# A nanobody against the EAL domain of AZC_3085

Target, EAL domain of AZC_3085 from *Azorhizobium caulinodans* (the sequence may be one domain of the protein): RLELEMALRDVIQRRTSALSLHYQPVVSARTGGLVGFEALVRWYSETHGPVSPALFVPLAEAGGFAERLGAWVIETAISACAGWNVRRRAHGLAPWHIAINLSATEVVAPDLIERVRQTMAFHGLPPQCVCFELTESAILNQPEIAIETLSRLRALGCTTAIDDFGTGYSSLSYLQRLPMDVLKIDRSFVLDMVDNSRSREIVRVMIEMAHGLGMSVVAEGVETTGALQILRQMGCDRAQGFLFGRAMPGDVAGTLPETLA

Starting binder, a nanobody: QVQLVESGGGLVQAGGSLRLSCAASGSIFSIYEAGWYRQAPGKERELVAAISPDGRTNYADSVKGRFTISRDNAKNTVYLQMNSLKPEDTAVYYCNFEILKNPLRVGVYQNYWGKGTPVTVSS

Predicted structure:
Amino acid sequence: RLELEMALRDVIQRRTSALSLHYQPVVSARTGGLVGFEALVRWYSETHGPVSPALFVPLAEAGGFAERLGAWVIETAISACAGWNVRRRAHGLAPWHIAINLSATEVVAPDLIERVRQTMAFHGLPPQCVCFELTESAILNQPEIAIETLSRLRALGCTTAIDDFGTGYSSLSYLQRLPMDVLKIDRSFVLDMVDNSRSREIVRVMIEMAHGLGMSVVAEGVETTGALQILRQMGCDRAQGFLFGRAMPGDVAGTLPETLA
Amino acid sequence: QVQLVESGGGLVQAGGSLRLSCAASGSIFSIYEAGWYRQAPGKERELVAAISPDGRTNYADSVKGRFTISRDNAKNTVYLQMNSLKPEDTAVYYCNFEILKNPLRVGVYQNYWGKGTPVTVSS
Repeated sequence: RLELEMALRDVIQRRTSALSLHYQPVVSARTGGLVGFEALVRWYSETHGPVSPALFVPLAEAGGFAERLGAWVIETAISACAGWNVRRRAHGLAPWHIAINLSATEVVAPDLIERVRQTMAFHGLPPQCVCFELTESAILNQPEIAIETLSRLRALGCTTAIDDFGTGYSSLSYLQRLPMDVLKIDRSFVLDMVDNSRSREIVRVMIEMAHGLGMSVVAEGVETTGALQILRQMGCDRAQGFLFGRAMPGDVAGTLPETLA
Repeated sequence: QVQLVESGGGLVQAGGSLRLSCAASGSIFSIYEAGWYRQAPGKERELVAAISPDGRTNYADSVKGRFTISRDNAKNTVYLQMNSLKPEDTAVYYCNFEILKNPLRVGVYQNYWGKGTPVTVSS
């Protein structure tokens, strides 16, 4: 643990190729059309091999460098998306969007908004192409500050997403007050709904609720055409999962065709 | 406020054709994806056809080769040309639009549904 923490600190400070972002495609559920990507951090340690984000993200938080890691993630993801969209604009294609995860620590950081604004301006990426995702639990950690930060991100023109929905404790009255544009249905519900009618009804209710609140829906963990057909029947907006592709390096992501299912 | 109006439904004999239209009116900046769904009595709603803003389409297997979805972006209208109709196509047909109302919020599309237009295919 201490050896990994020191290795991670060095990688973040030196910005080596051991730390990278991979990008998982997000598609229209209705047409399979590629709309953008979710940025996912990866660490390949020379001495320890691949290190799970579930292990190294908490190490960054405990070591006091989570904000530096987050700043690198934001800049790297925005830069990648800007690069894709320069090429797409040159070919008359609609821009792709990038979804970036924010931790509970980042959402309360006082310099986040200005740093995001400056990063988007520097790379020439319109705010409308950028979505910030927070888990339900991250929002509830300091809800008043989180709501203010999310409202300010939306005021810049970015979109906001509540991630891992259905695994937390939020009341419906609380959900309607959140400044969120997107509801992400956790993969556990999507995987389970194929063979479980109760889970299927829960997914349907979440989609209907999100639409009633003016939000769009992304379903995670779509691995089969059967799951996709169920989501289509329910009117789900977007999907991601192994059916469309796993997370991949940015240069590979940029080569994907316009339709993936 | 946005209003969707479907038309073109009715009674037709098997082997015949119908053309459904769905026009959106009101506060609309643009329409992203549009689609047609249907629901027969006692059955679940199913996606029949969908079309992207740039014209890419997706069809249910049961209608491929017989149905054609198209859109006229200038008129905020989507069409479903239904050829070689079968009694199994009998249903209420609903249009669905993903609509952008505020151009400053490009990622914020809202879903709108028509009231439905019944189609009956007699044998």

The target is an uncharacterized protein whose EAL domain belongs to a family best known for breaking down the bacterial messenger cyclic di-GMP. Every structure and every verdict below is a computed estimate of interface quality; none has been tested at the bench. Numbering runs sequentially along each chain shown, so it does not follow antibody numbering schemes.

In the starting model, the center of the site is the target's Arg30. The binder surrounds it: Tyr37, Asn96 and Asn111 hydrogen-bond to it, Asn58 hydrogen-bonds to its backbone, and Leu47 and Ala50 lie against it. Glu98 in CDR3 forms salt bridges with target Arg30 and Arg238, although target Asp237, of like charge, is close by. Glu33 in CDR1 hydrogen-bonds to target Ser28 and Thr31. Further along CDR3, binder Arg105 pairs with target Asp181, Val108 rests against that same aspartate, and Val106 covers target Gln128. In the framework, binder Arg45 hydrogen-bonds to the backbone of target Gln233. In CDR2, binder Arg56 lies against target Glu258.

## 1. R56I

This candidate replaces Arg56, in CDR2, with isoleucine. The R56I variant is thought to leave this binder far better able to bind the target, and it becomes the working design.

Arg56 had packed against target Glu258 without a modelled salt bridge. Ile56 gives up that packing and sits only at the margin of Thr31, Gly33, Glu258 and Thr259. Elsewhere, Glu33 gains a salt bridge with target Arg30, Asn58 packs against Thr31, and Arg105 hydrogen-bonds to the backbone of Cys158. A plausible reading is that an uncharged side chain suits this edge better than a charge without a firm partner.

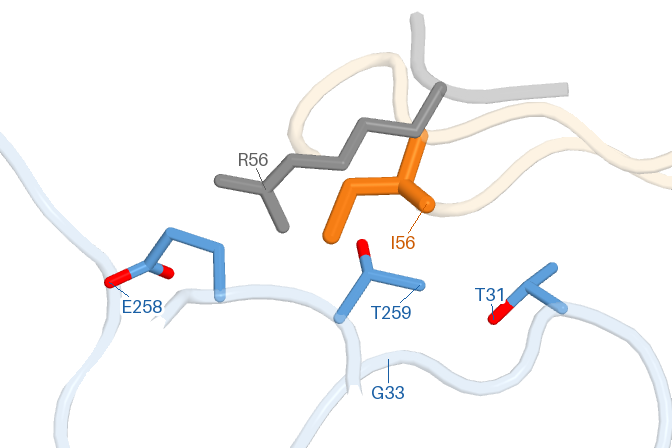
Close-up of R56I, with the old side chain in gray, the new one in orange and target residues Thr31, Gly33, Glu258 and Thr259 in blue. Only one of the repeated predictions is pictured each time, with dashes for its possible hydrogen bonds; the discussion ignores those that don't recur across predictions.

## 2. A50Q/N111W

Two substitutions arrive together: Ala50 in CDR2 becomes glutamine, and Asn111 in CDR3 becomes tryptophan. Here's what A50Q/N111W is predicted to do to this binder: it lowers affinity, by a large margin. The working design stays as it was.

Ala50 had rested against target Arg30, while Asn111 had hydrogen-bonded to Arg30, His211 and Asp237 and packed against His211. With both changes, the model no longer settles on a trustworthy placement, so there are no new contacts to interpret. Both new side chains are much larger than the old ones, and crowding is a reasonable suspicion, but the pair cannot show which one does the harm.

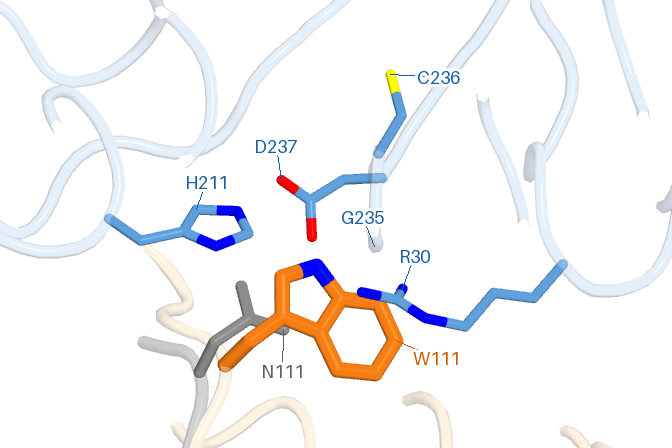
Close-up of N111W laid onto the earlier design's pose, with target residues Arg30, His211, Gly235, Cys236 and Asp237.

## 3. N111V

Asn111 is changed again, this time alone and to valine. Carrying N111V, the complex with the target is predicted to be far less stable than the running best, and the substitution is dropped.

Val111 still packs against target His211 and adds Ser216, but the hydrogen bonds to Arg30, His211 and Asp237 are gone. Two gains elsewhere, Tyr37 against Gly235 and Arg45 to the backbone of Met234, do not make up for this in the prediction. Valine is nonpolar and cannot replace the lost hydrogen bonds, which probably accounts for much of the drop.

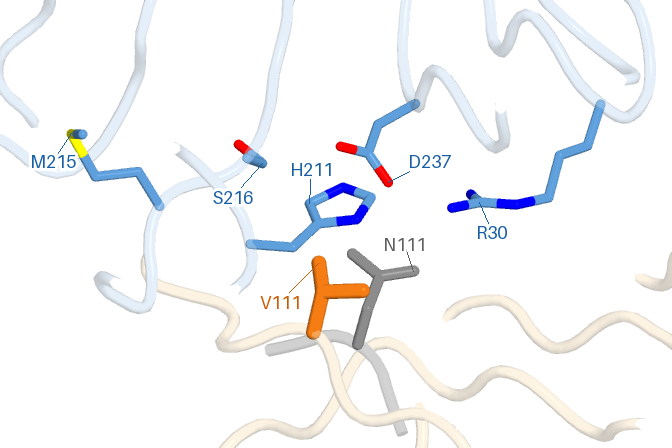
Close-up of N111V, with target residues Arg30, His211, Met215, Ser216 and Asp237.

## 4. Y32N/V106P

This candidate pairs Y32N in CDR1 with V106P in CDR3. Entry: Y32N/V106P, binder against the target, a predicted improvement on the running best. Both substitutions are carried forward.

Tyr32 had only grazed target Val35 and Arg238; Asn32 grazes Arg238 alone. Pro106 keeps the packing against target Gln128 that Val106 had. The contacts therefore do not explain the gain, and the two changes were not separated. Proline is more rigid than valine and may steady the loop, but that is only a possibility.

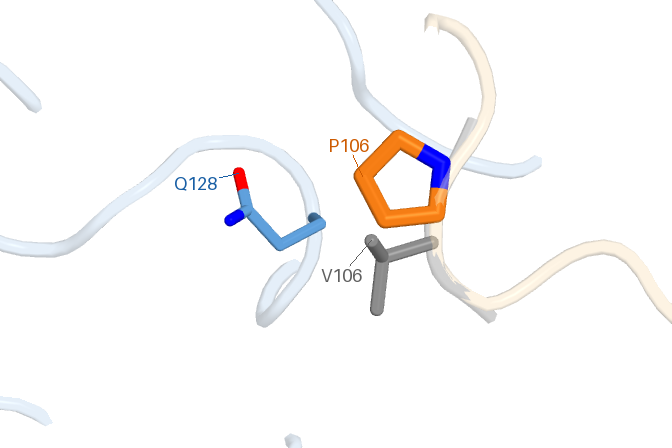
Close-up of V106P, with target residue Gln128.

## 5. Y109F

Tyr109, in CDR3, becomes phenylalanine, which removes only its hydroxyl. The Y109F variant is thought to leave this binder just as able to bind the target, so the working design does not change.

Tyr109 had lain at the fringe of target Gly214 and Arg238. Phe109 stays there and comes near Ser216 as well. The hydroxyl made no modelled hydrogen bond to the target, which fits with its loss costing nothing.

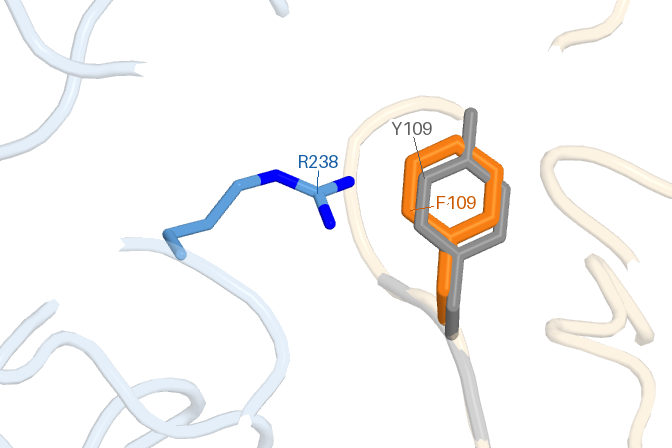
Close-up of Y109F, with target residue Arg238.

## 6. L104K

Leu104, in CDR3, becomes lysine, a swap from greasy to positively charged. Here's what L104K is predicted to do to this binder: it keeps affinity unchanged. The working design stands.

Neither side chain makes a lasting contact with the target. A residue pointing away from the partner can often change character without much effect, and that is the likely explanation here.

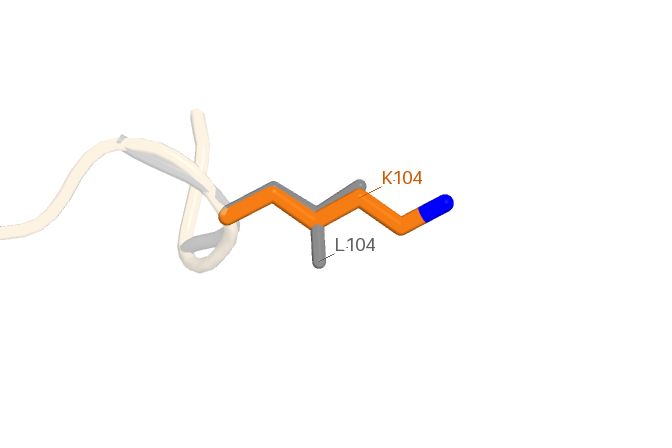
Close-up of L104K, where no target residue is close enough to be drawn.

## 7. E98D

Glu98, in CDR3, becomes aspartate, which keeps the negative charge on a shorter side chain. Carrying E98D, the complex with the target is predicted to be less stable than the running best, and glutamate is retained.

Glu98 had packed against target Arg30 and bridged both Arg30 and Arg238. Asp98 keeps only the salt bridge with Arg30, and still has Asp237 nearby. Other contacts go too: Glu33 loses its salt bridge with Arg238, and Asn111 loses its hydrogen bonds to Arg30 and His211. The shorter acid probably cannot serve both arginines at once.

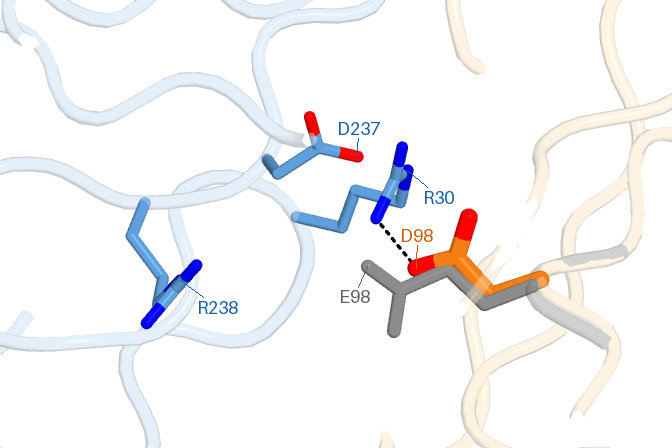
Close-up of E98D, with target residues Arg30, Asp237 and Arg238.

## 8. S52T/Y109R

Here Ser52 in CDR2 becomes threonine, and Tyr109 in CDR3 becomes arginine. Entry: S52T/Y109R, binder against the target, a large predicted regression from the running best. Neither substitution is kept.

Thr52 packs against target Thr31, which Ser52 had only skimmed. Arg109, however, places a positive charge near target Arg238. Glu98 also loses both its packing and its salt bridge with Arg30, and Glu33 loses its hydrogen bond to Thr31. Repulsion between the two arginines is a likely contributor, though the pair does not prove it.

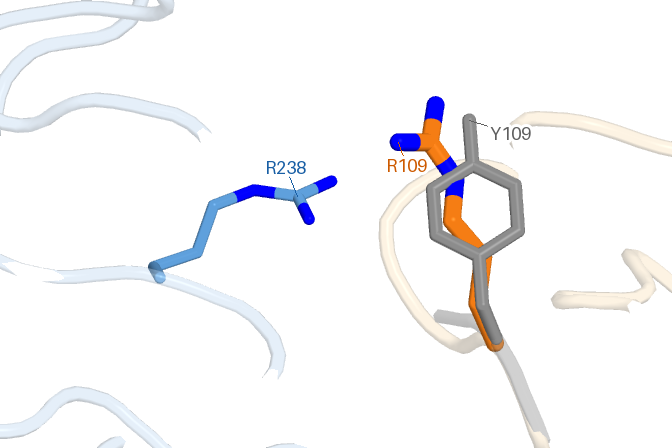
Close-up of Y109R, with target residue Arg238.

## 9. L100I

Leu100, in CDR3, becomes isoleucine, the same atoms in a different shape. The L100I variant is thought to leave this binder better able to bind the target, and it joins the working design.

Neither side chain makes a lasting contact with the target. The one recorded gain is elsewhere: Arg45 now hydrogen-bonds to the backbone of target Met234. That alone hardly explains the improvement. An effect on the shape of the loop is possible, but the contacts do not show one.

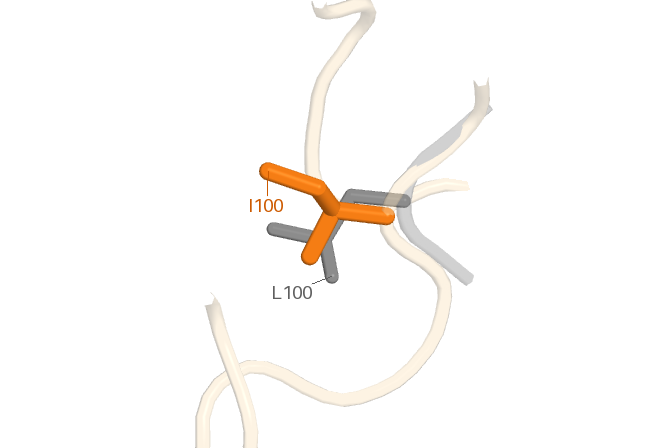
Close-up of L100I, where no target residue is close enough to be drawn.

## 10. Y109F/Q110D

Y109F returns, now joined by Q110D next to it in CDR3. Here's what Y109F/Q110D is predicted to do to this binder: it keeps affinity unchanged. The working design keeps Tyr109 and Gln110.

Phe109 packs against target Ser216, Asp237 and Arg238, where Tyr109 had only skirted His97, Gly214, Ser216 and Arg238. Asp110 gives up most of Gln110's packing against Gly214. Glu33 also loses its salt bridge with Arg30, and Arg105 its hydrogen bond to the backbone of Arg154. Gains and losses may roughly cancel.

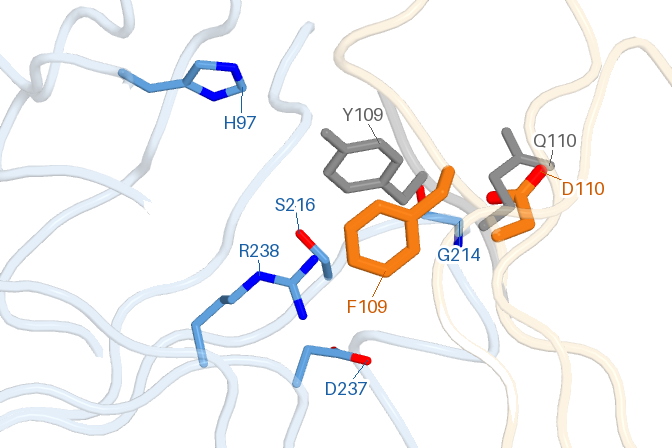
Close-up of Y109F/Q110D, with target residues His97, Gly214, Ser216, Asp237 and Arg238.

## 11. S52N

Ser52, in CDR2, becomes asparagine, which is larger but still polar. Carrying S52N, the complex with the target is predicted to be as stable as the running best, and serine stays.

Both side chains come only marginally close to target Thr31. With so little contact before or after, a small effect is unsurprising.

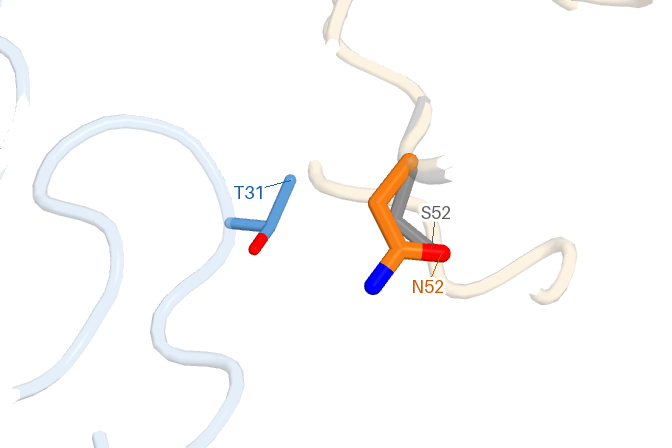
Close-up of S52N, with target residue Thr31.

## 12. D54N

Asp54, also in CDR2, becomes asparagine, losing its negative charge at nearly the same size. Entry: D54N, binder against the target, no predicted change from the running best. Aspartate remains.

Both versions lie at the fringe of target Ala94, a small nonpolar residue that offers no charge to pair with. Arg45 loses its hydrogen bond to the backbone of Met234, apparently without cost.

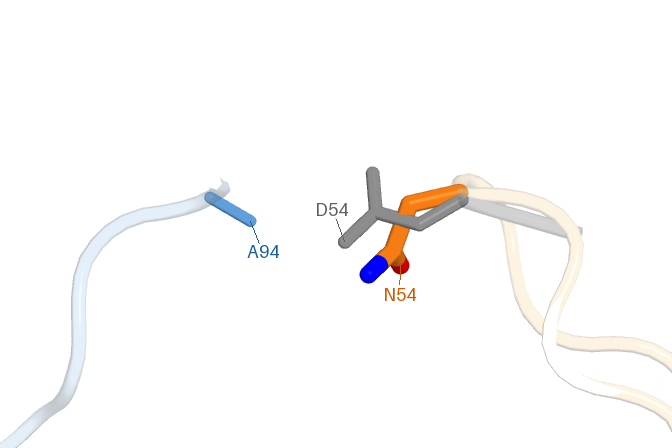
Close-up of D54N, with target residue Ala94.

## 13. L104I/R105V

Two neighbors in CDR3 change: Leu104 to isoleucine and Arg105 to valine. The L104I/R105V variant is thought to leave this binder less able to bind the target, and the working design is unchanged.

Arg105 had formed a salt bridge with target Asp181, hydrogen-bonded to the backbone of Arg154 and Cys158, and packed against Arg154 despite the like charge. Val105 only brushes Arg154. Leu104 had been marginally near Gly157, and Ile104 has no lasting contact. Losing the charge that paired with Asp181 is the likelier cause, but this pair does not isolate it.

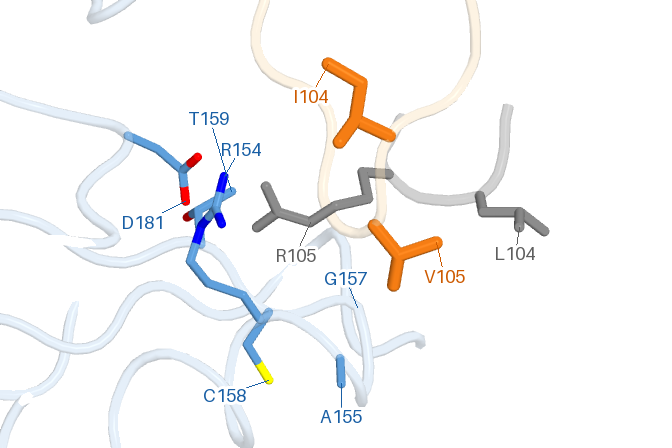
Close-up of L104I/R105V, with target residues Arg154, Ala155, Gly157, Cys158, Thr159 and Asp181.

## 14. E33D

Glu33, in CDR1, becomes aspartate, the same shortening tried at Glu98. Here's what E33D is predicted to do to this binder: it keeps affinity unchanged. Glutamate stays in the working design.

Glu33 had hydrogen-bonded to target Ser28 and Thr31 and bridged Arg30 and Arg238. Asp33 keeps Ser28 and Arg238 but loses the other two, while Ile56 now packs against Gly33. The retained negative charge, still paired with Arg238, may be enough here.

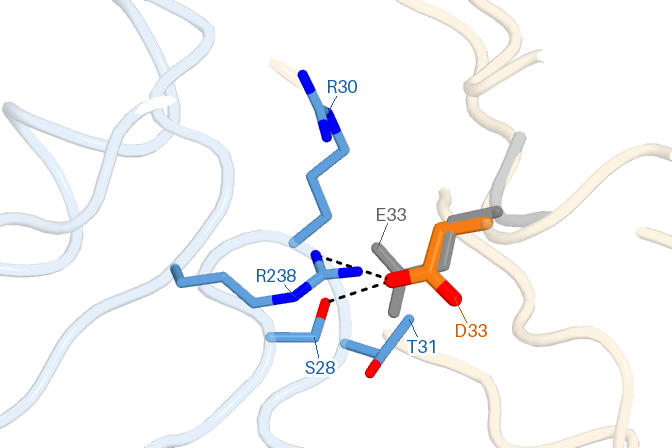
Close-up of E33D, with target residues Ser28, Arg30, Thr31 and Arg238.

## 15. L104I

L104I is now tried on its own. Carrying L104I, the complex with the target is predicted to be as stable as the running best, and leucine is kept.

Both side chains stay marginally near target Gly157. In the framework, Glu44 exchanges a salt bridge with target Arg204 for a hydrogen bond to Gln233. Since L104I alone appears neutral, the loss seen with L104I/R105V most likely comes from R105V.

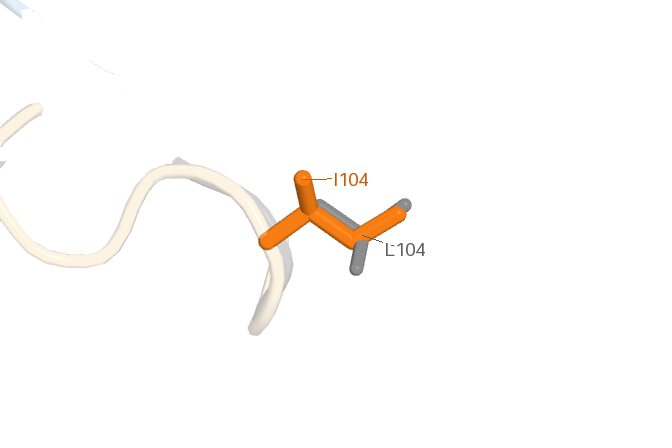
Close-up of L104I, where no target residue is close enough to be drawn.

## 16. S52P/R105L

Ser52 in CDR2 becomes proline, and Arg105 in CDR3 becomes leucine. Entry: S52P/R105L, binder against the target, a predicted regression from the running best. Neither substitution is adopted.

Pro52 stays as marginal to target Thr31 as Ser52 was. Leu105 packs against Gly157 but gives up the salt bridge with Asp181, the backbone hydrogen bonds at Arg154 and Cys158, and the packing against Arg154. Glu33 gains packing against Arg30. A nonpolar side chain cannot pair with Asp181, which again points to Arg105, although S52P was never tested alone.

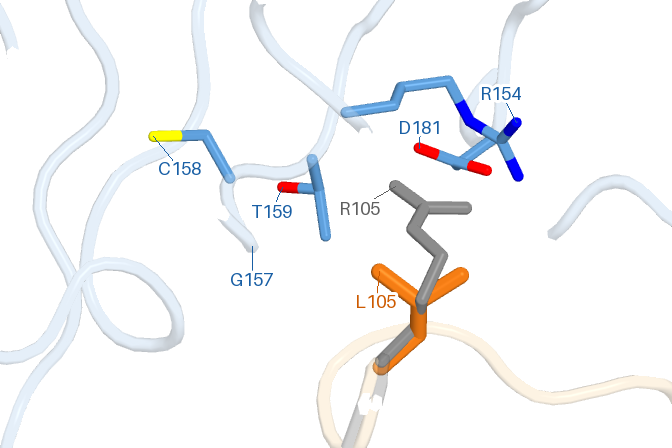
Close-up of R105L, with target residues Arg154, Gly157, Cys158, Thr159 and Asp181.

## The resulting design

The best design is the one reached with L100I. It carries R56I, Y32N, V106P and L100I, and is predicted to be far better than the starting binder.

Final binder: QVQLVESGGGLVQAGGSLRLSCAASGSIFSINEAGWYRQAPGKERELVAAISPDGITNYADSVKGRFTISRDNAKNTVYLQMNSLKPEDTAVYYCNFEIIKNPLRPGVYQNYWGKGTPVTVSS

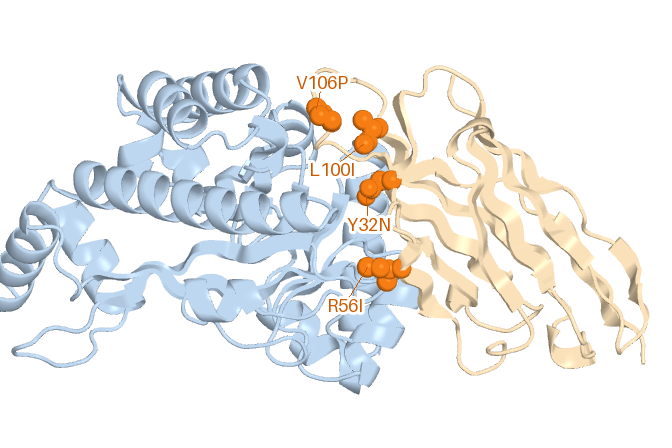
The whole final complex, with the target in pale blue, the binder in pale orange, and the side chains that differ from the start as orange spheres.

## What this target wants from a binder

The predictions favor a polar and charged core built around target Arg30 and Arg238. Position 98 wants a glutamate, since the shorter aspartate is predicted to weaken the complex. Position 33 also carries an acid, but there either length appears to serve. Position 111 wants asparagine, which hydrogen-bonds to Arg30, His211 and Asp237. Valine alone is predicted to be very costly there, and tryptophan fared just as badly alongside A50Q.

At the other end of CDR3, position 105 wants an arginine to pair with target Asp181. Both nonpolar replacements came with a predicted loss, though each arrived with a second change. Position 109 accepts tyrosine or phenylalanine; a positive charge facing Arg238 is best avoided, with the caution that Y109R was tried only with S52T.

At the edge of CDR2, the predictions favor isoleucine over arginine at position 56. Positions 52, 54 and 104 tolerate the single changes tried and offer little leverage. The gains from Y32N/V106P and L100I are worth keeping, but the contacts do not explain them, so they are weak grounds for a general rule.